The target is a DUF6993 domain-containing protein from Microbacteriaceae.

Target sequence: MVANGTAEQEKPFFDQVNGKLFASNGSANGRDIIDNLVASGFVKADMQVTPDKTSIGGNADSILFSVKIGDSCLLGQHGGAGYESSVQKALANGTCLIGKTRPIDW

Starting binder, a 92-residue minibinder: GEVYRLSVKDLEDPSGKPIFTLEIRDPNMTLLEVLKEAARQNPRFREVFDDVIDELKKQLTEDELKNWKVSSVGLGGFEKGNLKIQFDVERQ

In silico complex, binder last:
């Protein structure tokens, strides 16, 4: 982890941390993803994640997650399509993810 | 350059098959351009296009909506009223 790093500087480590989790647990849920990022040194309060289940009770096909660092976001997606990530400027509303998210309340 | 595939799925369809996929060869193609093309090609997506745009505008400024690039992967799902869809982006 790069101390005081930008989102772009942290992206290789972010990808390494997530890739290791998904290689050992291809069915990692939102809590698993967030807890793994926290254990790796990312700031929980700066994160977002999408729900594990849809409002109709089925499993989501993928889980999106993010870490805001400064005015930028580390973005991740994991599910049936595999793992993808990017760095993007934070949205004007101060968040990273577009669409429904869930509280990180643990 | 890089090639991406955007998949659009109906969350109520148990098959998990996408309603629509679009191969994106232009890294500057925006989400709005992709959504307009999806609506042009696919009648089922056309029926929900306005609802998708309305939900996006609740979270994005007009400039963000016009300039957000699909390759960014930060686009999830919408489950409000009749709008129950999921977007997935895959690097090829």
């Amino acid at each position: 982890m790069v101390a005081n790093g930008t989102a772009e500087q942290e992206k290789p480590f972010f990808d390494q941390v997530n890739g290791k989790l998904f290689a050992s647990n291809g069915s990692a849920n939102g809590r698993d993803i967030i807890d793994n990022l926290v254990a790796s040194g990312f700031v929980k309060a700066d994160m977002q994640v999408t729900p594990d289940k849809t409002s109709i009770g089925g499993n989501a096909d993928s889980i999106l997650f993010s870490v805001k660092i400064g005015d930028s976001c580390l973005l991740g997606q994991h599910g049936g399509a595999g793992y993808e990530s990017s760095v993007q400027k934070a949205l004007a509303n101060g968040t990273c993810l577009i669409g429904k998210t869930r509280p990180i309340d643990w | 350059g890089e090639v991406y595939r955007l998949s659009v799925k109906d969350l109520e369809d148990p098959s998990g098959k996408p309603i629509f996929t679009l191969e994106i060869r232009d890294p500057n193609m925006t989400l709005l351009e992709v959504l307009k093309e999806a609506a042009r090609q696919n009648p089922r997506f056309r029926e929900v296009f306005d609802d998708v745009i309305d939900e996006l505008k609740k979270q994005l400024t007009e400039d963000e909506l016009k300039n957000w690039k699909v390759s960014s992967v930060g686009l999830g799902g919408f489950e409000k009223g009749n709008l129950k869809i999921q977007f997935d982006v895959e690097r090829q």

Every structure and ranking below was computed by a structure prediction model, and none has been tested by experiment.

## Mutant 1: Leu60Ser and Gly74Thr

Binder Leu60, in a loop, packed against target Leu91 and Ile98. Gly74, in another loop, made a backbone-to-backbone hydrogen bond with target Ile98. With both changes the mutant ranked far worse than the starting design, which stayed the working design. The model settled on no reliable placement, so the new contacts cannot be read. Serine is smaller and more polar than leucine, which probably suits a greasy patch poorly, but the two changes were not separated.

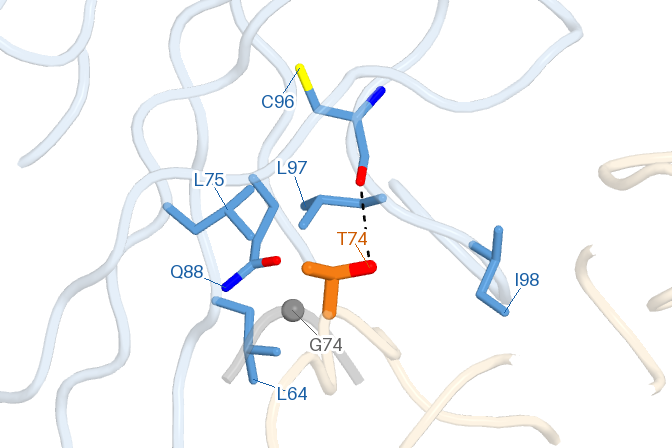
Close-up of Gly74Thr, with the old side chain in gray, the new one in orange and target residues, including Leu64, Gln88 and Ile98, in blue. The close-ups each come from a single predicted structure, whose polar contacts are dashed; the text counts only contacts that most of the models share.

## Mutant 2: Gln86Glu

Gln86, on the binder's last strand, sat loosely near target Ser62 and Leu64. The change to glutamate was predicted to be harmless: the mutant ranked about level, and the working design kept Gln86. Glu86 lay close to target Asp61, another negative charge. Some repulsion would be expected there, but evidently not enough to shift the ranking.

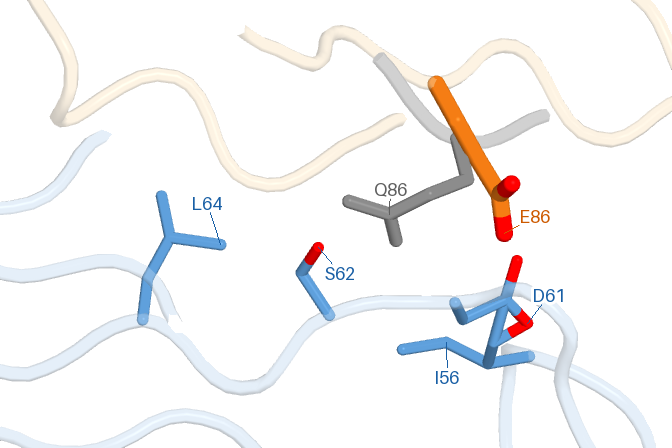
Close-up of Gln86Glu near target Ile56, Asp61, Ser62 and Leu64.

## Mutant 3: Glu12Met and Phe78Met

Glu12, in a binder loop, made only passing contact with target Ile56. Phe78, on a strand, lay against target Gly99. This pair was predicted to be very harmful, and neither change was kept. Again the model gave no dependable pose. Losing the flat aromatic ring beside Gly99 may have mattered, though Glu12Met could equally have contributed.

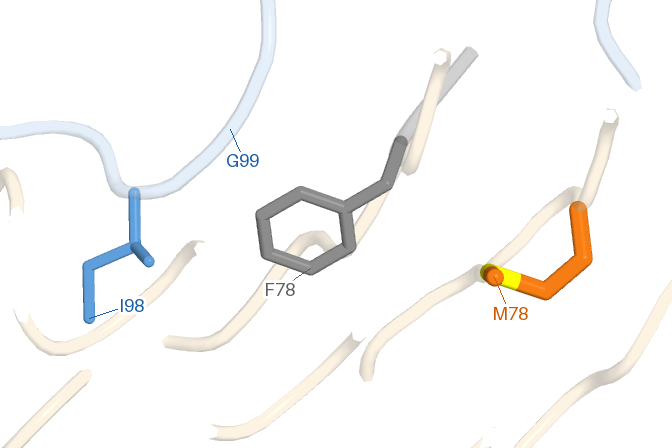
Close-up of Phe78Met, the mutant laid onto the earlier design's pose, with target Ile98 and Gly99.

## Mutant 4: Lys84Arg

Lys84, on the last strand, had no lasting contact with the target. Its replacement by arginine outperformed the working design in silico and was carried forward. Arg84 now packed against target Thr54, and binder Glu90 reached target Ala81, while Gln59 lost its contact with Gly99. The likely gain was reach: arginine keeps the positive charge but has a larger end group.

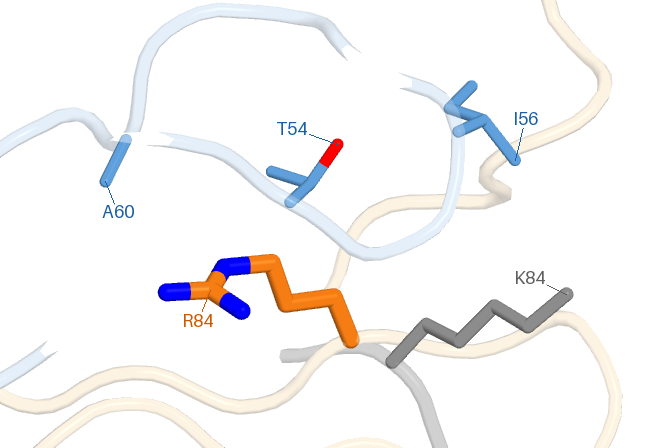
Close-up of Lys84Arg with target Thr54, Ile56 and Ala60.

## Mutant 5: Leu11Ala and Gly77Val

Leu11, in a loop, packed on target Thr54 and Ile56. Gly77, on a strand, shared a backbone-to-backbone hydrogen bond with target Lys100. Together the changes were predicted to be helpful, and both entered the working design. Ala11 still touched Thr54 and Ile56; Val77 kept the backbone bond and added packing on target Thr50. That added side chain offers a plausible reason, but the whole pose also shifted, so the credit cannot be divided.

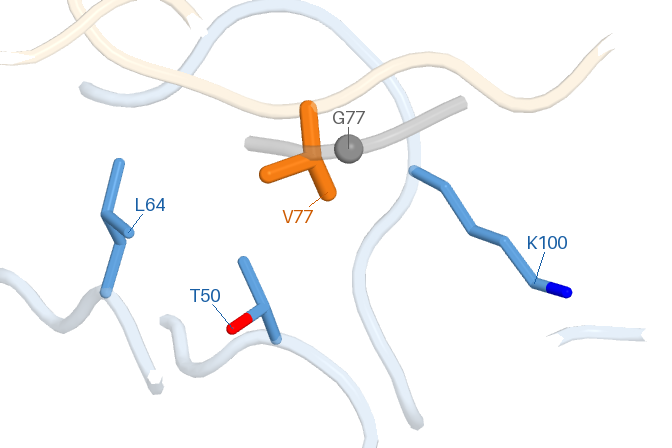
Close-up of Gly77Val with target Thr50, Leu64 and Lys100.

## Mutant 6: Lys9Arg and Ser72Phe

Lys9, on the first strand, packed against target Asp61 and formed a salt bridge with it. Ser72, in a loop, lay loosely near target Gln88, Lys89 and Leu91. The double mutant ranked far worse, so neither change was adopted. Arg9 preserved the salt bridge, as its matching charge would suggest. Phe72 found no firm contact, and binder Trp68 lost its packing on target Lys89. Bulk at position 72 was a possible cause, still unproven here.

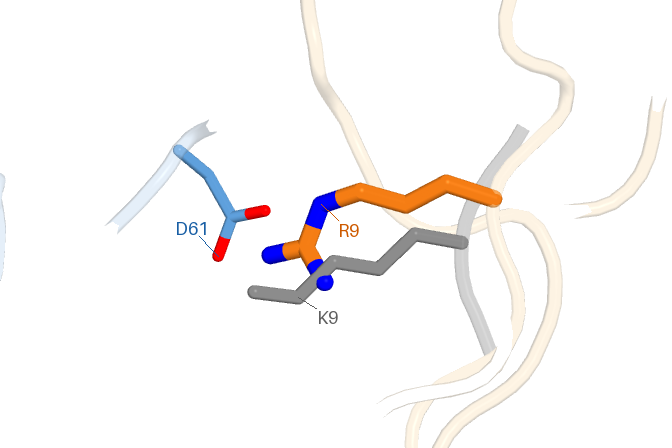
Close-up of Lys9Arg with target Asp61.

## Mutant 7: Ser72Phe and Arg91Tyr

Ser72 was again only loosely placed near target Gln88, Lys89 and Leu91. Arg91, near the binder's C-terminus, hydrogen-bonded to target Glu84 through its backbone. This combination also underperformed badly in silico, leaving the working design as it was. Phe72 now packed on Gln88, and Tyr91 on Glu84 and Ser86, but the backbone bond at position 91 was gone. Binder Ala11 and Glu12 also lost their contacts with target Ile56. More contact at the two changed positions did not rescue the mutant.

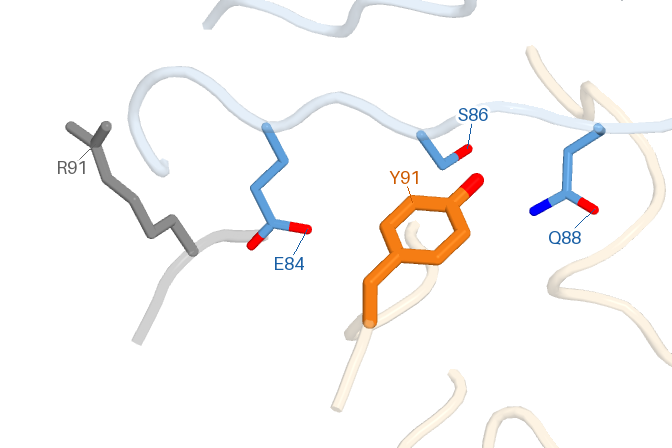
Close-up of Arg91Tyr, the old binder laid onto the new pose, with target Glu84, Ser86 and Gln88.

## Mutant 8: Lys9Arg and Arg91Tyr

Lys9 held its salt bridge with target Asp61, and Arg91 its backbone hydrogen bond to target Glu84. Changed together, they ranked better, and both were carried forward. Arg9 retained the salt bridge and Tyr91 the backbone bond. Elsewhere, binder Pro14 came to pack on target Gly58, Asn59 and Asp61, which may account for some of the gain. Which change was responsible remains open.

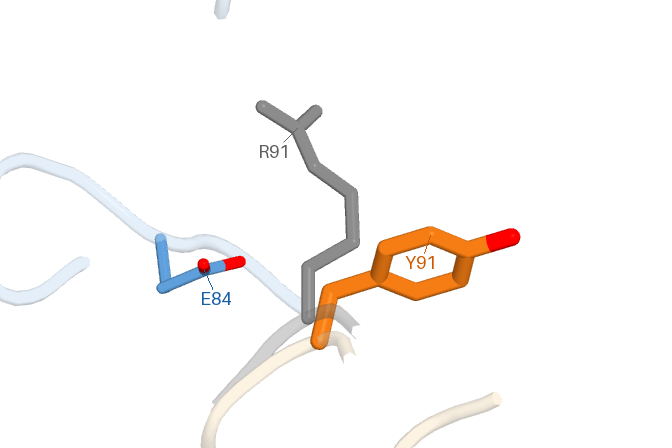
Close-up of Arg91Tyr with target Glu84.

## Mutant 9: Ser72Phe

Here the loop change at Ser72, still only grazing target Gln88 and Lys89, was made alone. It was predicted to be very harmful, and serine stayed. Phe72 gained no firm hold on the target, while Pro14 lost its packing on Gly58 and Asn59, and Ala11 its backbone hydrogen bond to Thr54. A large, greasy ring probably fits poorly at this spot, which agrees with both earlier pairs containing it.

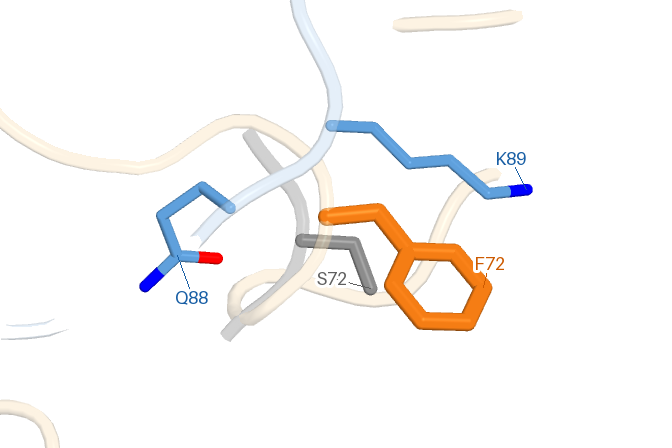
Close-up of Ser72Phe with target Gln88 and Lys89.

## Mutant 10: Arg44Lys and Asp88Thr

Arg44, on a helix, had no lasting target contact, and Asp88, on the last strand, only skimmed target Gln77. The mutant ranked far worse, and the working design did not change. Lys44 was as detached as Arg44, while Thr88 packed on Gln77. Pro14 lost its contacts with Gly58, Asn59 and Asp61. Removing the negative charge at position 88 is one possible cause, but the local contacts do not explain so large a drop.

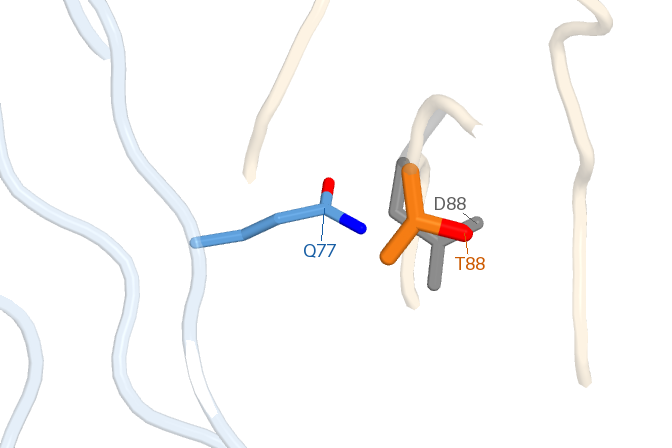
Close-up of Asp88Thr with target Gln77.

## Mutant 11: Gln86Glu and Val89Leu

Gln86 now hydrogen-bonded to target Ser62, and Val89, on the same strand, to target Gln77 through its backbone. The pair outperformed the working design in silico, and both changes were kept. Glu86 again sat near the like-charged Asp61. Leu89 held the backbone bond and packed on Gln77, Glu84 and Ser85, a gain that fits its larger side chain. Since Gln86Glu alone had been neutral in an earlier design, Val89Leu is the likelier source of the improvement, though it was not tested alone.

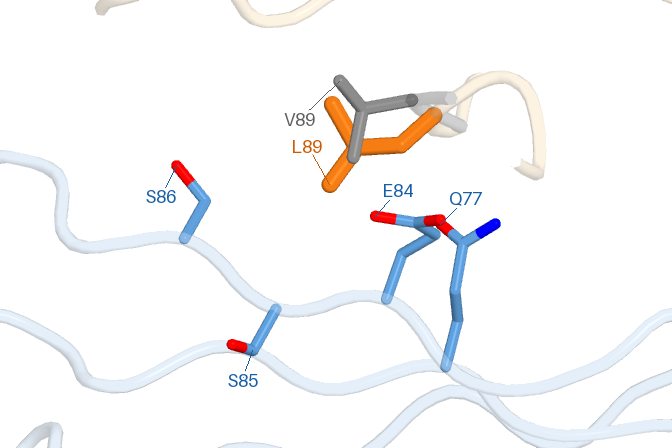
Close-up of Val89Leu with target Gln77, Glu84, Ser85 and Ser86.

## Mutant 12: Val73Ala

Val73, in a loop, lay loosely near target Gln88, Leu91 and Ile98. Trimming it to alanine made little difference to the ranking, and valine was retained. Ala73 formed a backbone hydrogen bond to Gln88, but Ser71 and Gly74 lost theirs to the same residue, and Val77 lost its packing on target Leu64. These gains and losses may roughly have cancelled.

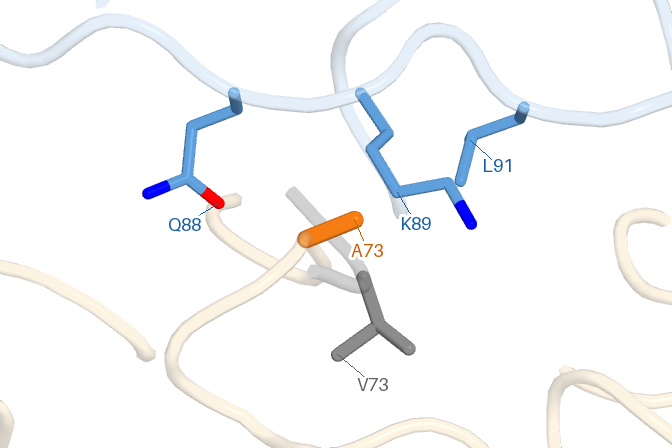
Close-up of Val73Ala with target Gln88, Lys89 and Leu91.

## Mutant 13: Leu75Trp

Binder Leu75, in a loop, packed on the target's own Leu75 and shared a backbone-to-backbone hydrogen bond with target Ile98. The tryptophan mutant ranked worse and was not adopted. Trp75 kept that bond and spread over many target residues, from Leu64 to Ser86. Yet binder Glu2, Tyr4 and Gln59 lost contacts with Ser86, Gln88 and Ile98 respectively. The larger side chain may have gained local contact at its neighbours' expense.

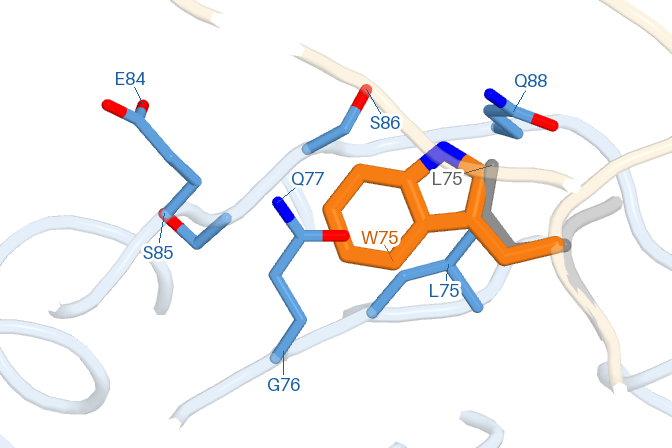
Close-up of Leu75Trp with target residues including Leu75, Gln77, Glu84 and Ser86.

## Mutant 14: Asp88Leu

Asp88 packed on target Gln77. Its change to leucine was predicted to be very harmful, so aspartate stayed. Leu88 kept Gln77 and added target Leu64, while Ala11 lost its contacts with Thr54. As with threonine, extra or equal contact did not help. Both replacements removed the negative charge, which may matter here in a way the contacts do not show.

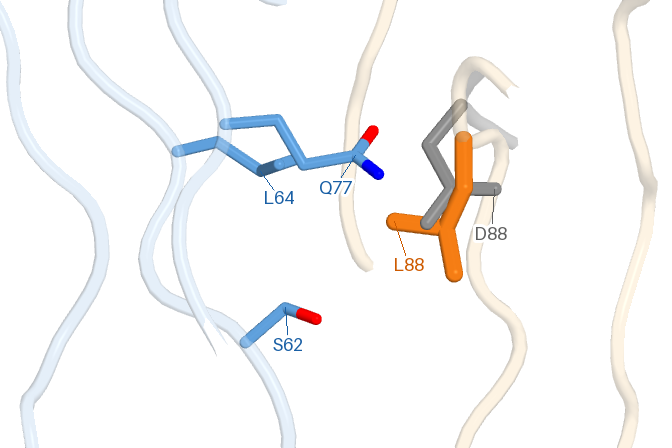
Close-up of Asp88Leu with target Ser62, Leu64 and Gln77.

## Mutant 15: Arg84Tyr

Arg84 by now packed on target Ala60, formed a salt bridge with Asp61 and hydrogen-bonded to the backbone of Ser62. Replacing it with tyrosine was predicted to be harmless, with no clear change in rank, and the working design kept arginine. Tyr84 packed on Thr54 instead. Binder Arg5 picked up a salt bridge with Asp61, which may have offset the lost charge.

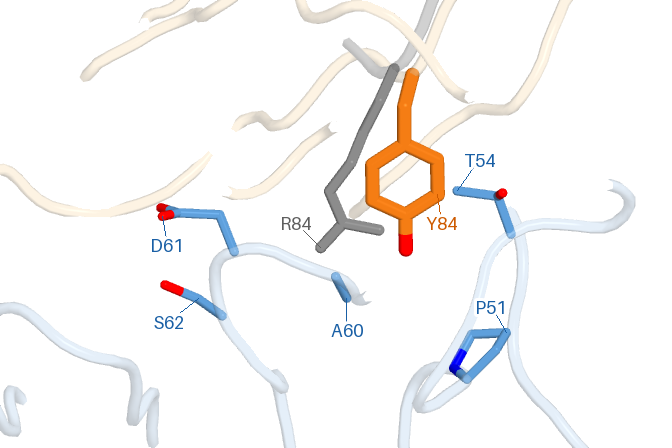
Close-up of Arg84Tyr with target Thr54, Ala60, Asp61 and Ser62.

## Mutant 16: Pro14His

Pro14, in a loop, packed on target Gly58, Asn59 and Asp61. The histidine mutant ranked far worse, and proline remained. His14 had no lasting contact with the target, and Ala11 also came away from Thr54. Loss of the packing around Pro14 is the simplest explanation.

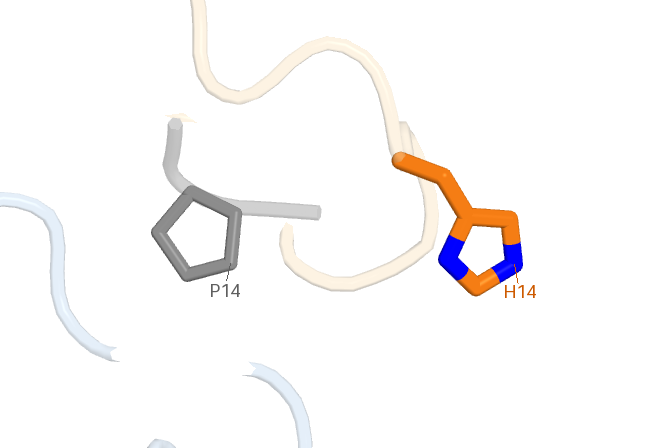
Close-up of Pro14His, the old binder laid onto the new pose, with no target residue close enough to be drawn.

## Mutant 17: Gln59Val and Gly76Arg

Gln59, at a helix end, packed on target Ile98 and Gly99. Its side chain hydrogen-bonded to the backbone of Gly99, and its own backbone to Asn93. Gly76, on a strand, made slight contact with target Leu64 and Ile98. Together the changes underperformed severely in silico, and neither was kept. No trustworthy pose emerged. Valine cannot make glutamine's side-chain hydrogen bond, and arginine is far bulkier than glycine; either could have done the damage.

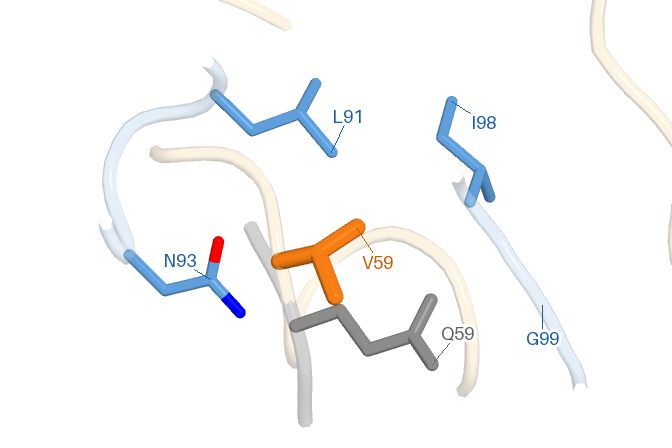
Close-up of Gln59Val with target Leu91, Asn93, Ile98 and Gly99.

## Mutant 18: Glu79Thr and Leu89Gln

Glu79, on a strand, packed on target Thr54 and Ser55, hydrogen-bonded to Ser55 and formed a salt bridge with Lys100. Leu89 packed on Gln77, Glu84 and Ser85 beside its backbone bond to Gln77. The double mutant ranked far worse, and the working design stood. Thr79 kept only packing on Ser55. Gln89 held the backbone bond and gained a hydrogen bond to Ser86, but packed only on Glu84. Losing charge at 79 and greasy contact at 89 both plausibly hurt.

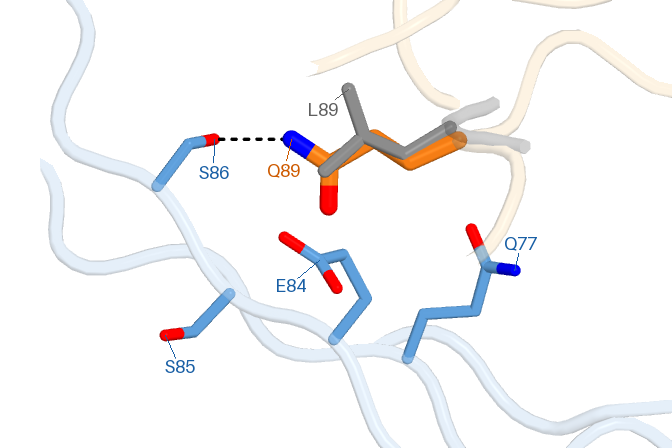
Close-up of Leu89Gln with target Gln77, Glu84, Ser85 and Ser86.

## Mutant 19: Ala11Leu and Tyr91Arg

Ala11 packed on target Thr54 and Ile56 and hydrogen-bonded to Thr54 through its backbone. Tyr91 lay across target Gln77 and the stretch from Ala81 to Glu84. Reversing both residues to their starting identities ranked worse, so alanine and tyrosine stayed. Leu11 kept its packing but lost the backbone bond; Arg91 touched only Glu84. Pro14 also lost its contacts. Tyrosine's broad ring probably suited this surface better, though the pair leaves the shares unclear.

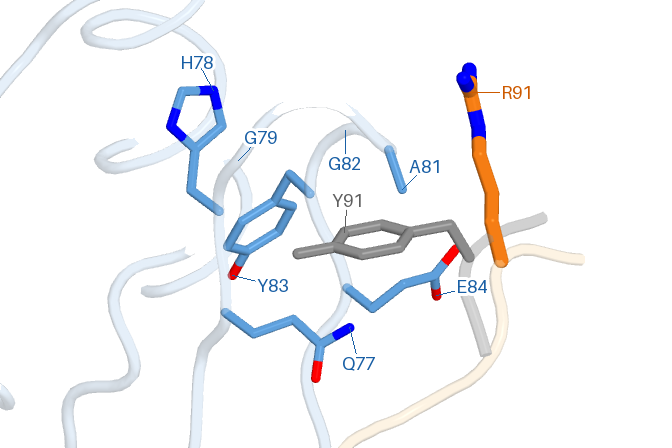
Close-up of Tyr91Arg with target residues including Gln77, Ala81, Tyr83 and Glu84.

## The final design

The last working design was the one reached at mutant 11. It carried Lys9Arg, Leu11Ala, Gly77Val, Lys84Arg, Gln86Glu, Val89Leu and Arg91Tyr, and was predicted to be far better than the start.

Final sequence: GEVYRLSVRDAEDPSGKPIFTLEIRDPNMTLLEVLKEAARQNPRFREVFDDVIDELKKQLTEDELKNWKVSSVGLGVFEKGNLRIEFDLEYQ

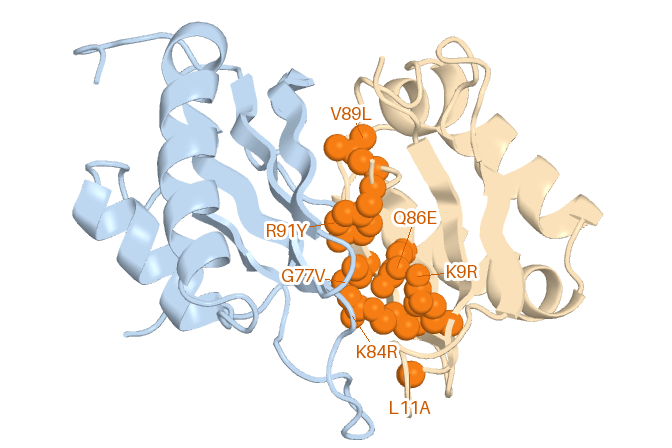
The whole final complex, with the target in pale blue, the binder in pale orange and the side chains that differ from the start as orange spheres.

## What this target wants from a binder

Around target Leu91, Ile98 and Gly99, the predictions favor greasy or aromatic side chains at binder positions 60 and 78, and glutamine at 59. The evidence comes from paired changes, so each residue's share is uncertain. Small residues are the safer choice at 74 and 76, for the same reason only tentatively.

Target Asp61 favors positive charge nearby. Arginine at 9 kept the salt bridge that lysine had made, and arginine at 84 added another, although tyrosine at 84 ranked about the same. Glutamate at 79 looks worth keeping for its contacts with Ser55 and Lys100. At 86, glutamate was tolerated.

Along the target's edge from Gln77 to Ser86, the predictions favor leucine at 89 and tyrosine at 91, and valine at 77 where the binder meets Thr50. Each came as part of a pair. Proline at 14 should stay, and alanine at 11 appears sufficient beside Thr54 and Ile56.

The clearest warnings are phenylalanine at 72, harmful alone and in both pairs, and loss of aspartate at 88, harmful with either replacement. Tryptophan at 75 shows that more local contact need not give a better predicted binder: a change must also leave its neighbours' contacts in place.